A phenylalanine on a helix of the target, a bacterial BrnT family toxin, lay at the centre of the site covered by the starting antibody Fv. All structures and outcomes described here were computed from models of the interface, and none was measured.

Target sequence: MRFKWDPSKAAANVFKHLVSFDEAATALSDSPAQTGHGPDHSLSEPRNLTFGVSSSGRLRVVAHTEHGDTVRIIRARLATGAERRVYEEG

Starting design: VH: QVQLQESGPGLVKPSETLSLTCTVSGFSSDIIAWSWIRQPPGKGLEWIGYIVGDEPISFHSPLKSRVTISVDTSKNQFSLKLSSVTAADTAVYYCAKLVAKFISGTDFIIVFDYWGQGTLVTVSS VL: DIQMTQSPSSLSASVGDRVTITCRASENIYNRLAWYQQKQGKAPKLLLYAASSLADGVPSRFSGSGSGTDYTLTISSLQPEDFATYFCQHFVDGSTTFGQGTKLEIK

Numbering is sequential along each chain and follows no antibody scheme. The phenylalanine, target Phe15, was surrounded by heavy-chain Ile31, Ala33, Val52, Leu98, Ala100 and Ile110, while heavy-chain Tyr50 hydrogen-bonded to its backbone. Target Lys16 formed a salt bridge with heavy-chain Glu55, and CDR-H3 reached across target Val14, Leu18 and Val19 to the acidic Asp22 and Glu23.

The first round introduced heavy-chain Phe108→Met/Ile110→Met, and the predicted grip on the target was far looser than before. In CDR-H3, Phe108 had covered target Val14, Leu18 and Val19, and Ile110 had rested against target Phe15. The variant could not be placed reliably on the target. Flexible methionines may have fitted this surface less well than a ring and a branched side chain, although their effects could not be separated. The starting design remained the current lead.

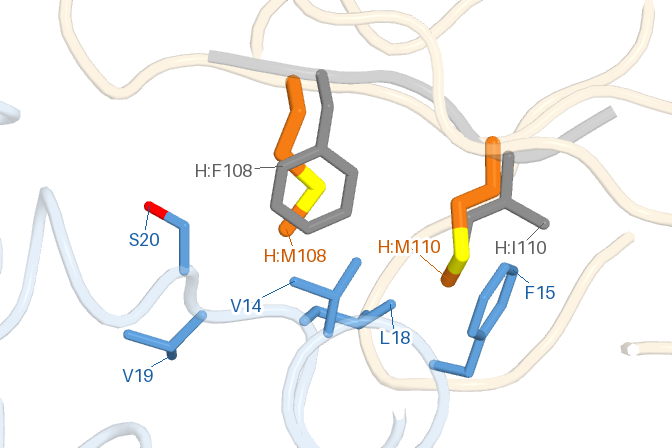
Heavy-chain Phe108→Met/Ile110→Met near target Val14, Phe15, Leu18, Val19 and Ser20, with old side chains in gray, new ones in orange and target residues in blue. Here and below, any dashes link polar atoms that lie close in one sampled model; the description keeps to bonds found in a majority of the models.

With heavy-chain Gly105→Pro, predicted binding surpassed that of the current lead. This CDR-H3 glycine had only grazed target Ser20 and Asp22, whereas the proline lay against Asp22 and made a backbone hydrogen bond to Ser20. Proline restricts backbone motion and may have held the loop in a shape suited to that bond. The mutation was carried forward.

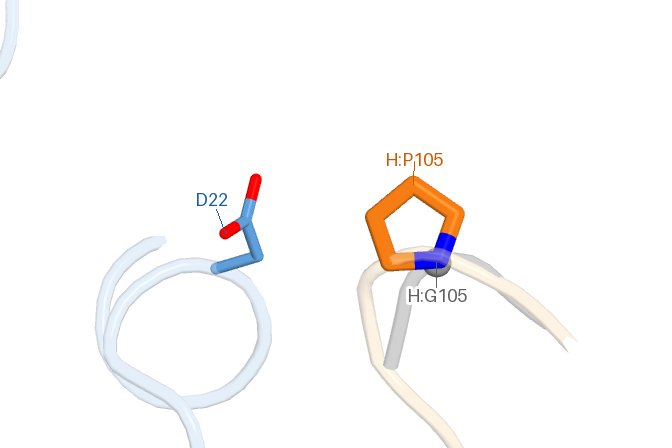
Heavy-chain Gly105→Pro beside target Asp22.

The next round paired heavy-chain Glu55→Trp with light-chain Gly94→Phe, and the computed verdict was an equivalent binder. In CDR-H2, the salt bridge to target Lys16 gave way to a glancing contact from the tryptophan. In CDR-L3, where glycine had scarcely reached target Leu18, phenylalanine met target Lys16, His17 and Leu18. Heavy-chain Phe102 also gained contact with target Ser20. The added packing may have offset the lost charge pair, and neither mutation was kept.

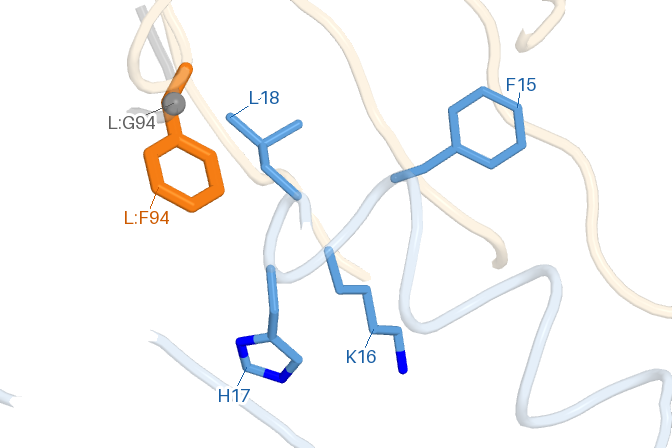
Light-chain Gly94→Phe with target Phe15, Lys16, His17 and Leu18.

Heavy-chain Thr106→Arg/Ile110→Tyr gave a much looser modelled grip. Thr106 had adjoined target Asp22 and Glu23, and Ile110 had lain against target Phe15 and Leu18. No dependable bound arrangement emerged for the variant. Arginine would seem compatible with acidic neighbours, and tyrosine might have crowded the space that isoleucine filled, but the round isolated neither mutation.

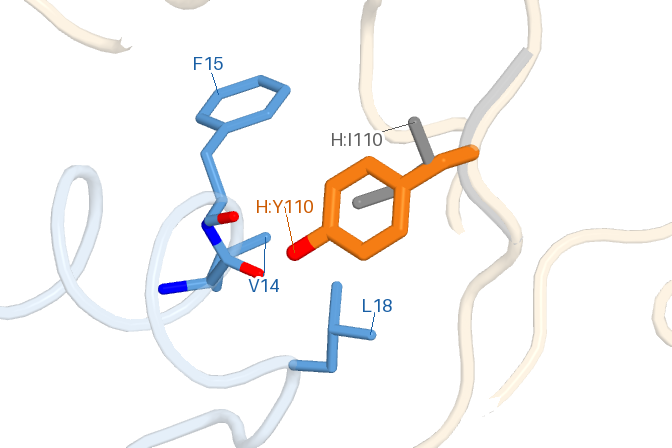
Heavy-chain Ile110→Tyr near target Val14, Phe15 and Leu18, with the variant superimposed on the earlier design's pose.

Predicted binding by the heavy-chain Phe108→Asn variant trailed far behind that of the current lead. The phenyl ring had spanned target Val14, Leu18, Val19 and Ser20, but asparagine only brushed Val14 and Leu18. Heavy-chain Pro105 also lost its packing against target Asp22. This single mutation suggested that the ring both buried a hydrophobic patch and supported the adjoining loop, which a small polar amide could not do.

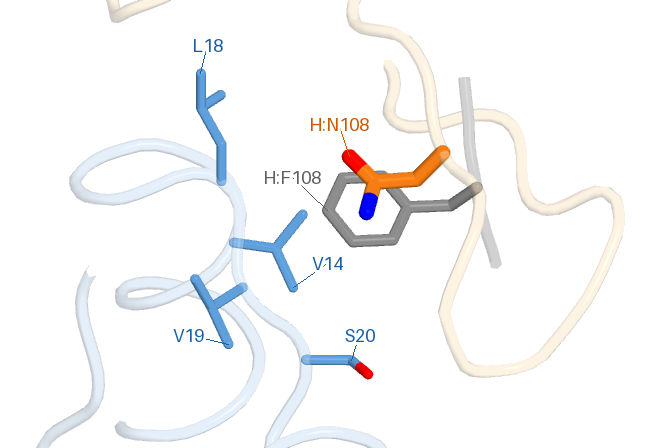
Heavy-chain Phe108→Asn with target Val14, Leu18, Val19 and Ser20.

Heavy-chain Val52→Tyr, combined with light-chain Gly94→Lys, was predicted to give an improved binder. In CDR-H2, valine had contacted target Phe15 and Lys16, while tyrosine lay over Ala12 and Phe15. The light-chain lysine extended along target Lys16 and Leu18, presumably using its hydrocarbon stem. Light-chain Arg32 gained a hydrogen bond to the target Leu18 backbone, though it also approached the similarly charged target Arg60, and heavy-chain Ala100 drew back from target Phe15. Broader coverage by the two chains may explain the gain, which could not be assigned to either mutation alone. Both joined Pro105 in the current lead.

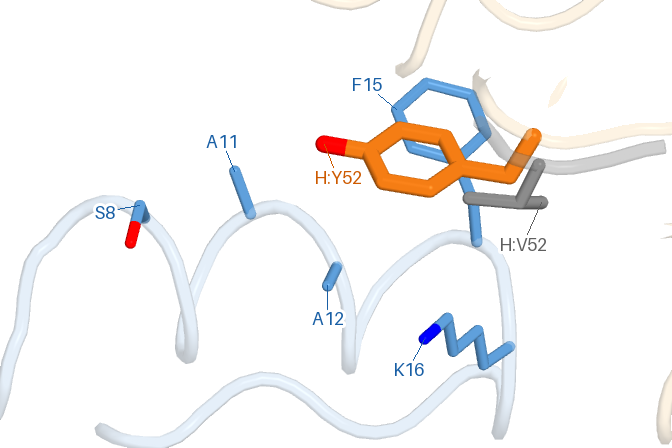
Heavy-chain Val52→Tyr alongside target Ser8, Ala11, Ala12, Phe15 and Lys16.

After heavy-chain Tyr50→Ile/Ala100→Thr, the computed grip was far looser. Isoleucine lacked the hydroxyl needed to reproduce the hydrogen bond from Tyr50 to the target Phe15 backbone, and it made no consistent contact. Thr100 pressed on target Val14, where alanine had only skimmed Val14 and Phe15. Heavy-chain Ile110 lost its packing with target Leu18, and light-chain Arg32 lost its bond to that residue and moved away from target Arg60. The disturbance thus appeared to spread beyond the mutated positions.

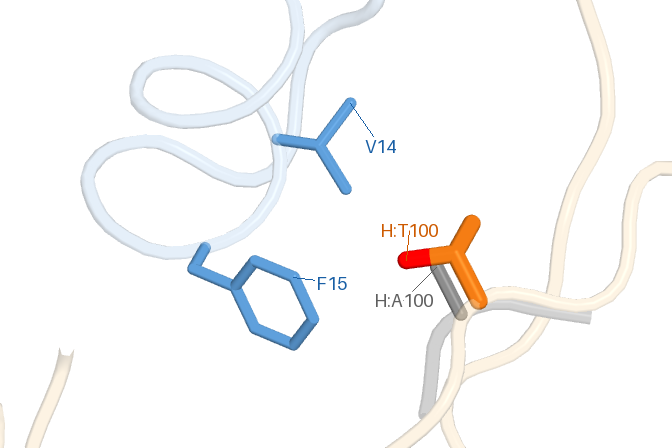
Heavy-chain Ala100→Thr next to target Val14 and Phe15.

With light-chain Tyr30→Lys, modelled binding fell short of that of the current lead. This CDR-L1 tyrosine had leaned on target Arg58, whereas lysine found no stable partner, plausibly because the positive charges repelled each other. The bond from light-chain Arg32 to target Leu18 disappeared, as did the contact of heavy-chain Leu98 with target Phe15. New interactions of heavy-chain Glu55 and light-chain Lys94 with target Lys16 evidently did not compensate.

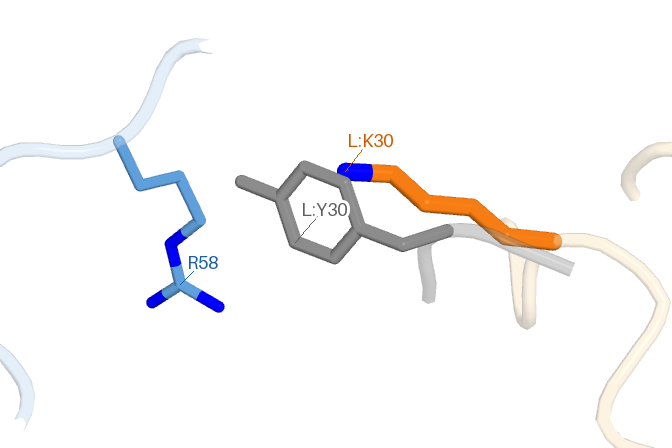
Light-chain Tyr30→Lys beside target Arg58.

For light-chain Phe91→Tyr, the predicted verdict was an impaired binder. Either ring at this CDR-L3 position sat against target Leu18. With tyrosine, however, light-chain Arg32 no longer bonded to the Leu18 backbone or approached target Arg60, and light-chain Lys94 parted from target Lys16. The added hydroxyl may have been awkward to accommodate near the leucine, shifting the neighbouring light-chain residues.

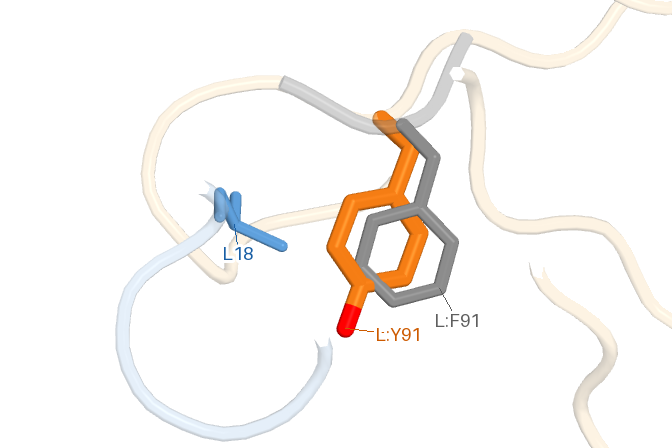
Light-chain Phe91→Tyr beside target Leu18.

Heavy-chain Glu55→Asp left the predicted grip neither tighter nor looser. The shorter acid preserved the salt bridge to target Lys16 and also packed against it. A flexible lysine could probably reach a carboxylate at either length, and the current lead retained glutamate.

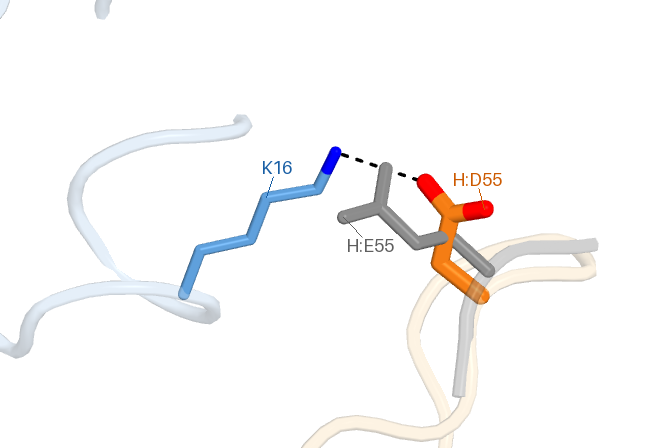
Heavy-chain Glu55→Asp with target Lys16.

Computed binding by the heavy-chain Ile57→Leu variant resembled that of the current lead. This CDR-H2 isoleucine had touched target Lys16, and leucine reached Phe15 as well. Heavy-chain Phe102 picked up target Val14 and light-chain Arg32 withdrew from target Arg60, but heavy-chain Leu98 lost contact with Phe15. The isomer seemed merely to redistribute the packing and was not adopted.

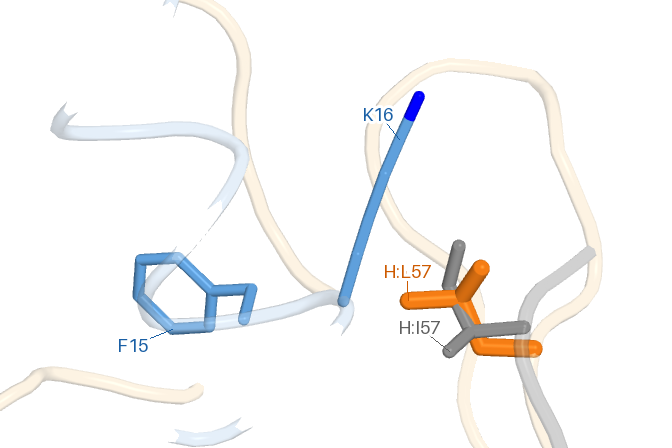
Heavy-chain Ile57→Leu near target Phe15 and Lys16.

Heavy-chain Thr106→Lys was modelled as an equivalent binder. Lysine kept the contacts of threonine with target Asp22 and Glu23, extended to target Thr26 and added a backbone hydrogen bond to target Ser20. It formed no salt bridge with either acid, and the contacts did not explain why the additions brought no benefit. Threonine was retained.

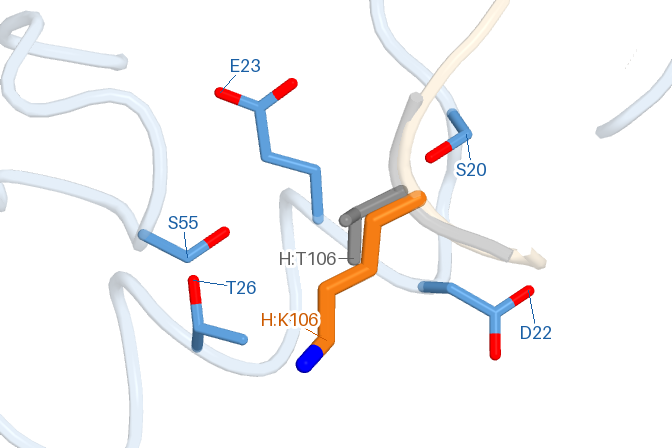
Heavy-chain Thr106→Lys with target Ser20, Asp22, Glu23, Thr26 and Ser55.

Heavy-chain Leu98→Tyr/Ile110→Asp greatly loosened the expected grip. Within CDR-H3, Leu98 had bordered target Phe15, and Ile110 had nestled among target Val14, Phe15 and Leu18. The variant's position on the target was too uncertain to define new contacts. Burying a carboxylate among nonpolar residues is generally costly, and the larger tyrosine may have crowded Phe15, so either mutation could have contributed.

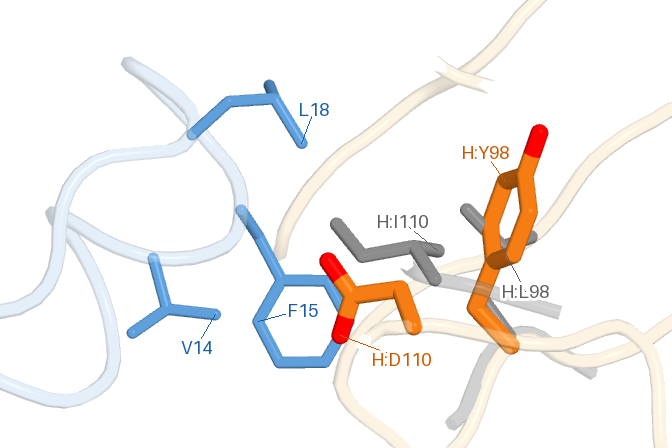
Heavy-chain Leu98→Tyr/Ile110→Asp near target Val14, Phe15 and Leu18, with the variant superimposed on the earlier design's pose.

With heavy-chain Ile110→Arg, predicted binding trailed that of the current lead. Arginine stayed against target Phe15 but gave up Val14 and Leu18. Heavy-chain Phe108 lost target Ser20, light-chain Tyr30 lost target Arg58, and light-chain Arg32 lost its bond to Leu18, although heavy-chain Glu55 and light-chain Lys94 gained interactions with target Lys16. The arginine stem probably replaced only part of the isoleucine packing. A preference for a compact, branched hydrophobe would also fit the paired mutations that placed methionine, tyrosine or aspartate here.

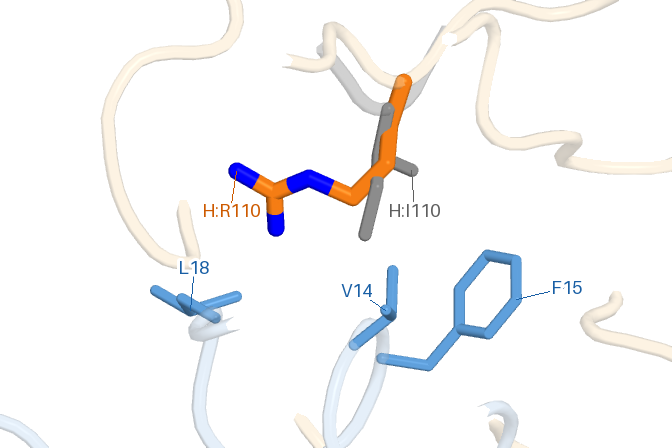
Heavy-chain Ile110→Arg with target Val14, Phe15 and Leu18.

For heavy-chain Tyr50→Ile/Ile57→Leu, the computed verdict was an impaired binder. Ile50 again made no lasting contact in place of the hydrogen bond to target Phe15, while Leu57 again reached Phe15 in addition to target Lys16. Heavy-chain Leu98 separated from Phe15, light-chain Lys94 separated from Lys16, and light-chain Arg32 lost its bond to target Leu18. Because Ile57→Leu alone had been neutral, removal of Tyr50 was the likely cause. The larger decline with Tyr50→Ile/Ala100→Thr hinted that threonine had carried a further cost.

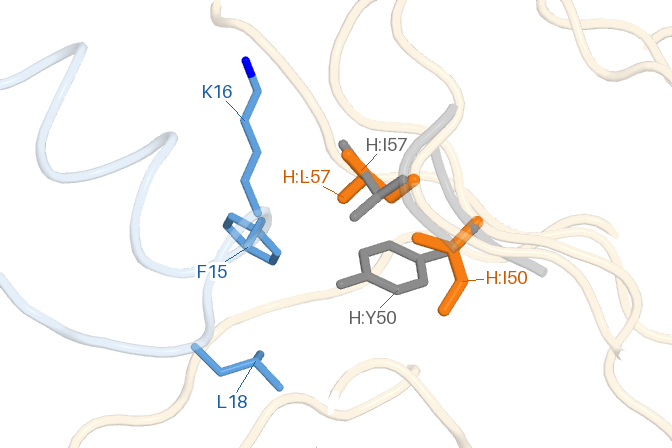
Heavy-chain Tyr50→Ile/Ile57→Leu near target Phe15, Lys16 and Leu18.

The best design overall carried heavy-chain Val52→Tyr/Gly105→Pro and light-chain Gly94→Lys. It was predicted to bind far better than the starting design, with moderate confidence in the modelled interface.

Final design: VH: QVQLQESGPGLVKPSETLSLTCTVSGFSSDIIAWSWIRQPPGKGLEWIGYIYGDEPISFHSPLKSRVTISVDTSKNQFSLKLSSVTAADTAVYYCAKLVAKFISPTDFIIVFDYWGQGTLVTVSS VL: DIQMTQSPSSLSASVGDRVTITCRASENIYNRLAWYQQKQGKAPKLLLYAASSLADGVPSRFSGSGSGTDYTLTISSLQPEDFATYFCQHFVDKSTTFGQGTKLEIK

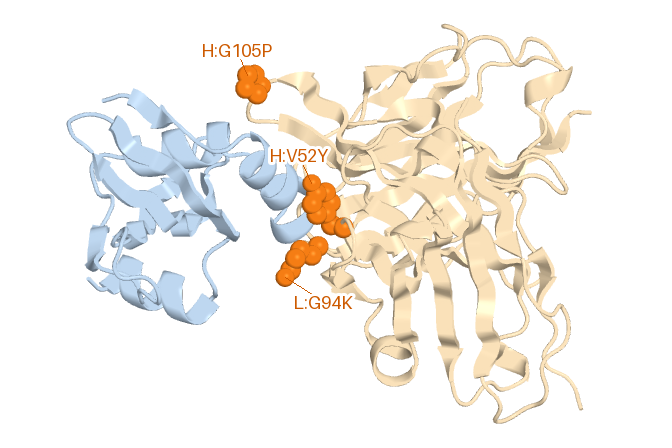
The final complex, with the target in pale blue, the binder in pale orange and side chains that differ from the start as orange spheres.

Taken together, the predictions favoured close hydrophobic coverage of target Val14, Phe15, Leu18 and Val19, supplied by an aromatic ring at heavy-chain 108, a branched aliphatic side chain at heavy-chain 110 and phenylalanine at light-chain 91. Around this core, they favoured heavy-chain Tyr50 bonded to the target Phe15 backbone, heavy-chain Pro105 beside target Ser20 and Asp22, and light-chain Tyr30 against target Arg58, which also formed a salt bridge with light-chain Asp93. Heavy-chain Tyr52 and light-chain Lys94 were favoured as a pair, and the accompanying bond from light-chain Arg32 to target Leu18 was repeatedly absent from variants predicted to bind less well.

The heavy-chain periphery was more permissive, accepting either acid at 55, isoleucine or leucine at 57, and threonine or lysine at 106. The predictions argued against small polar or charged residues over the hydrophobic patch, removal of heavy-chain Tyr50, a hydroxyl at light-chain 91, and a lysine facing target Arg58.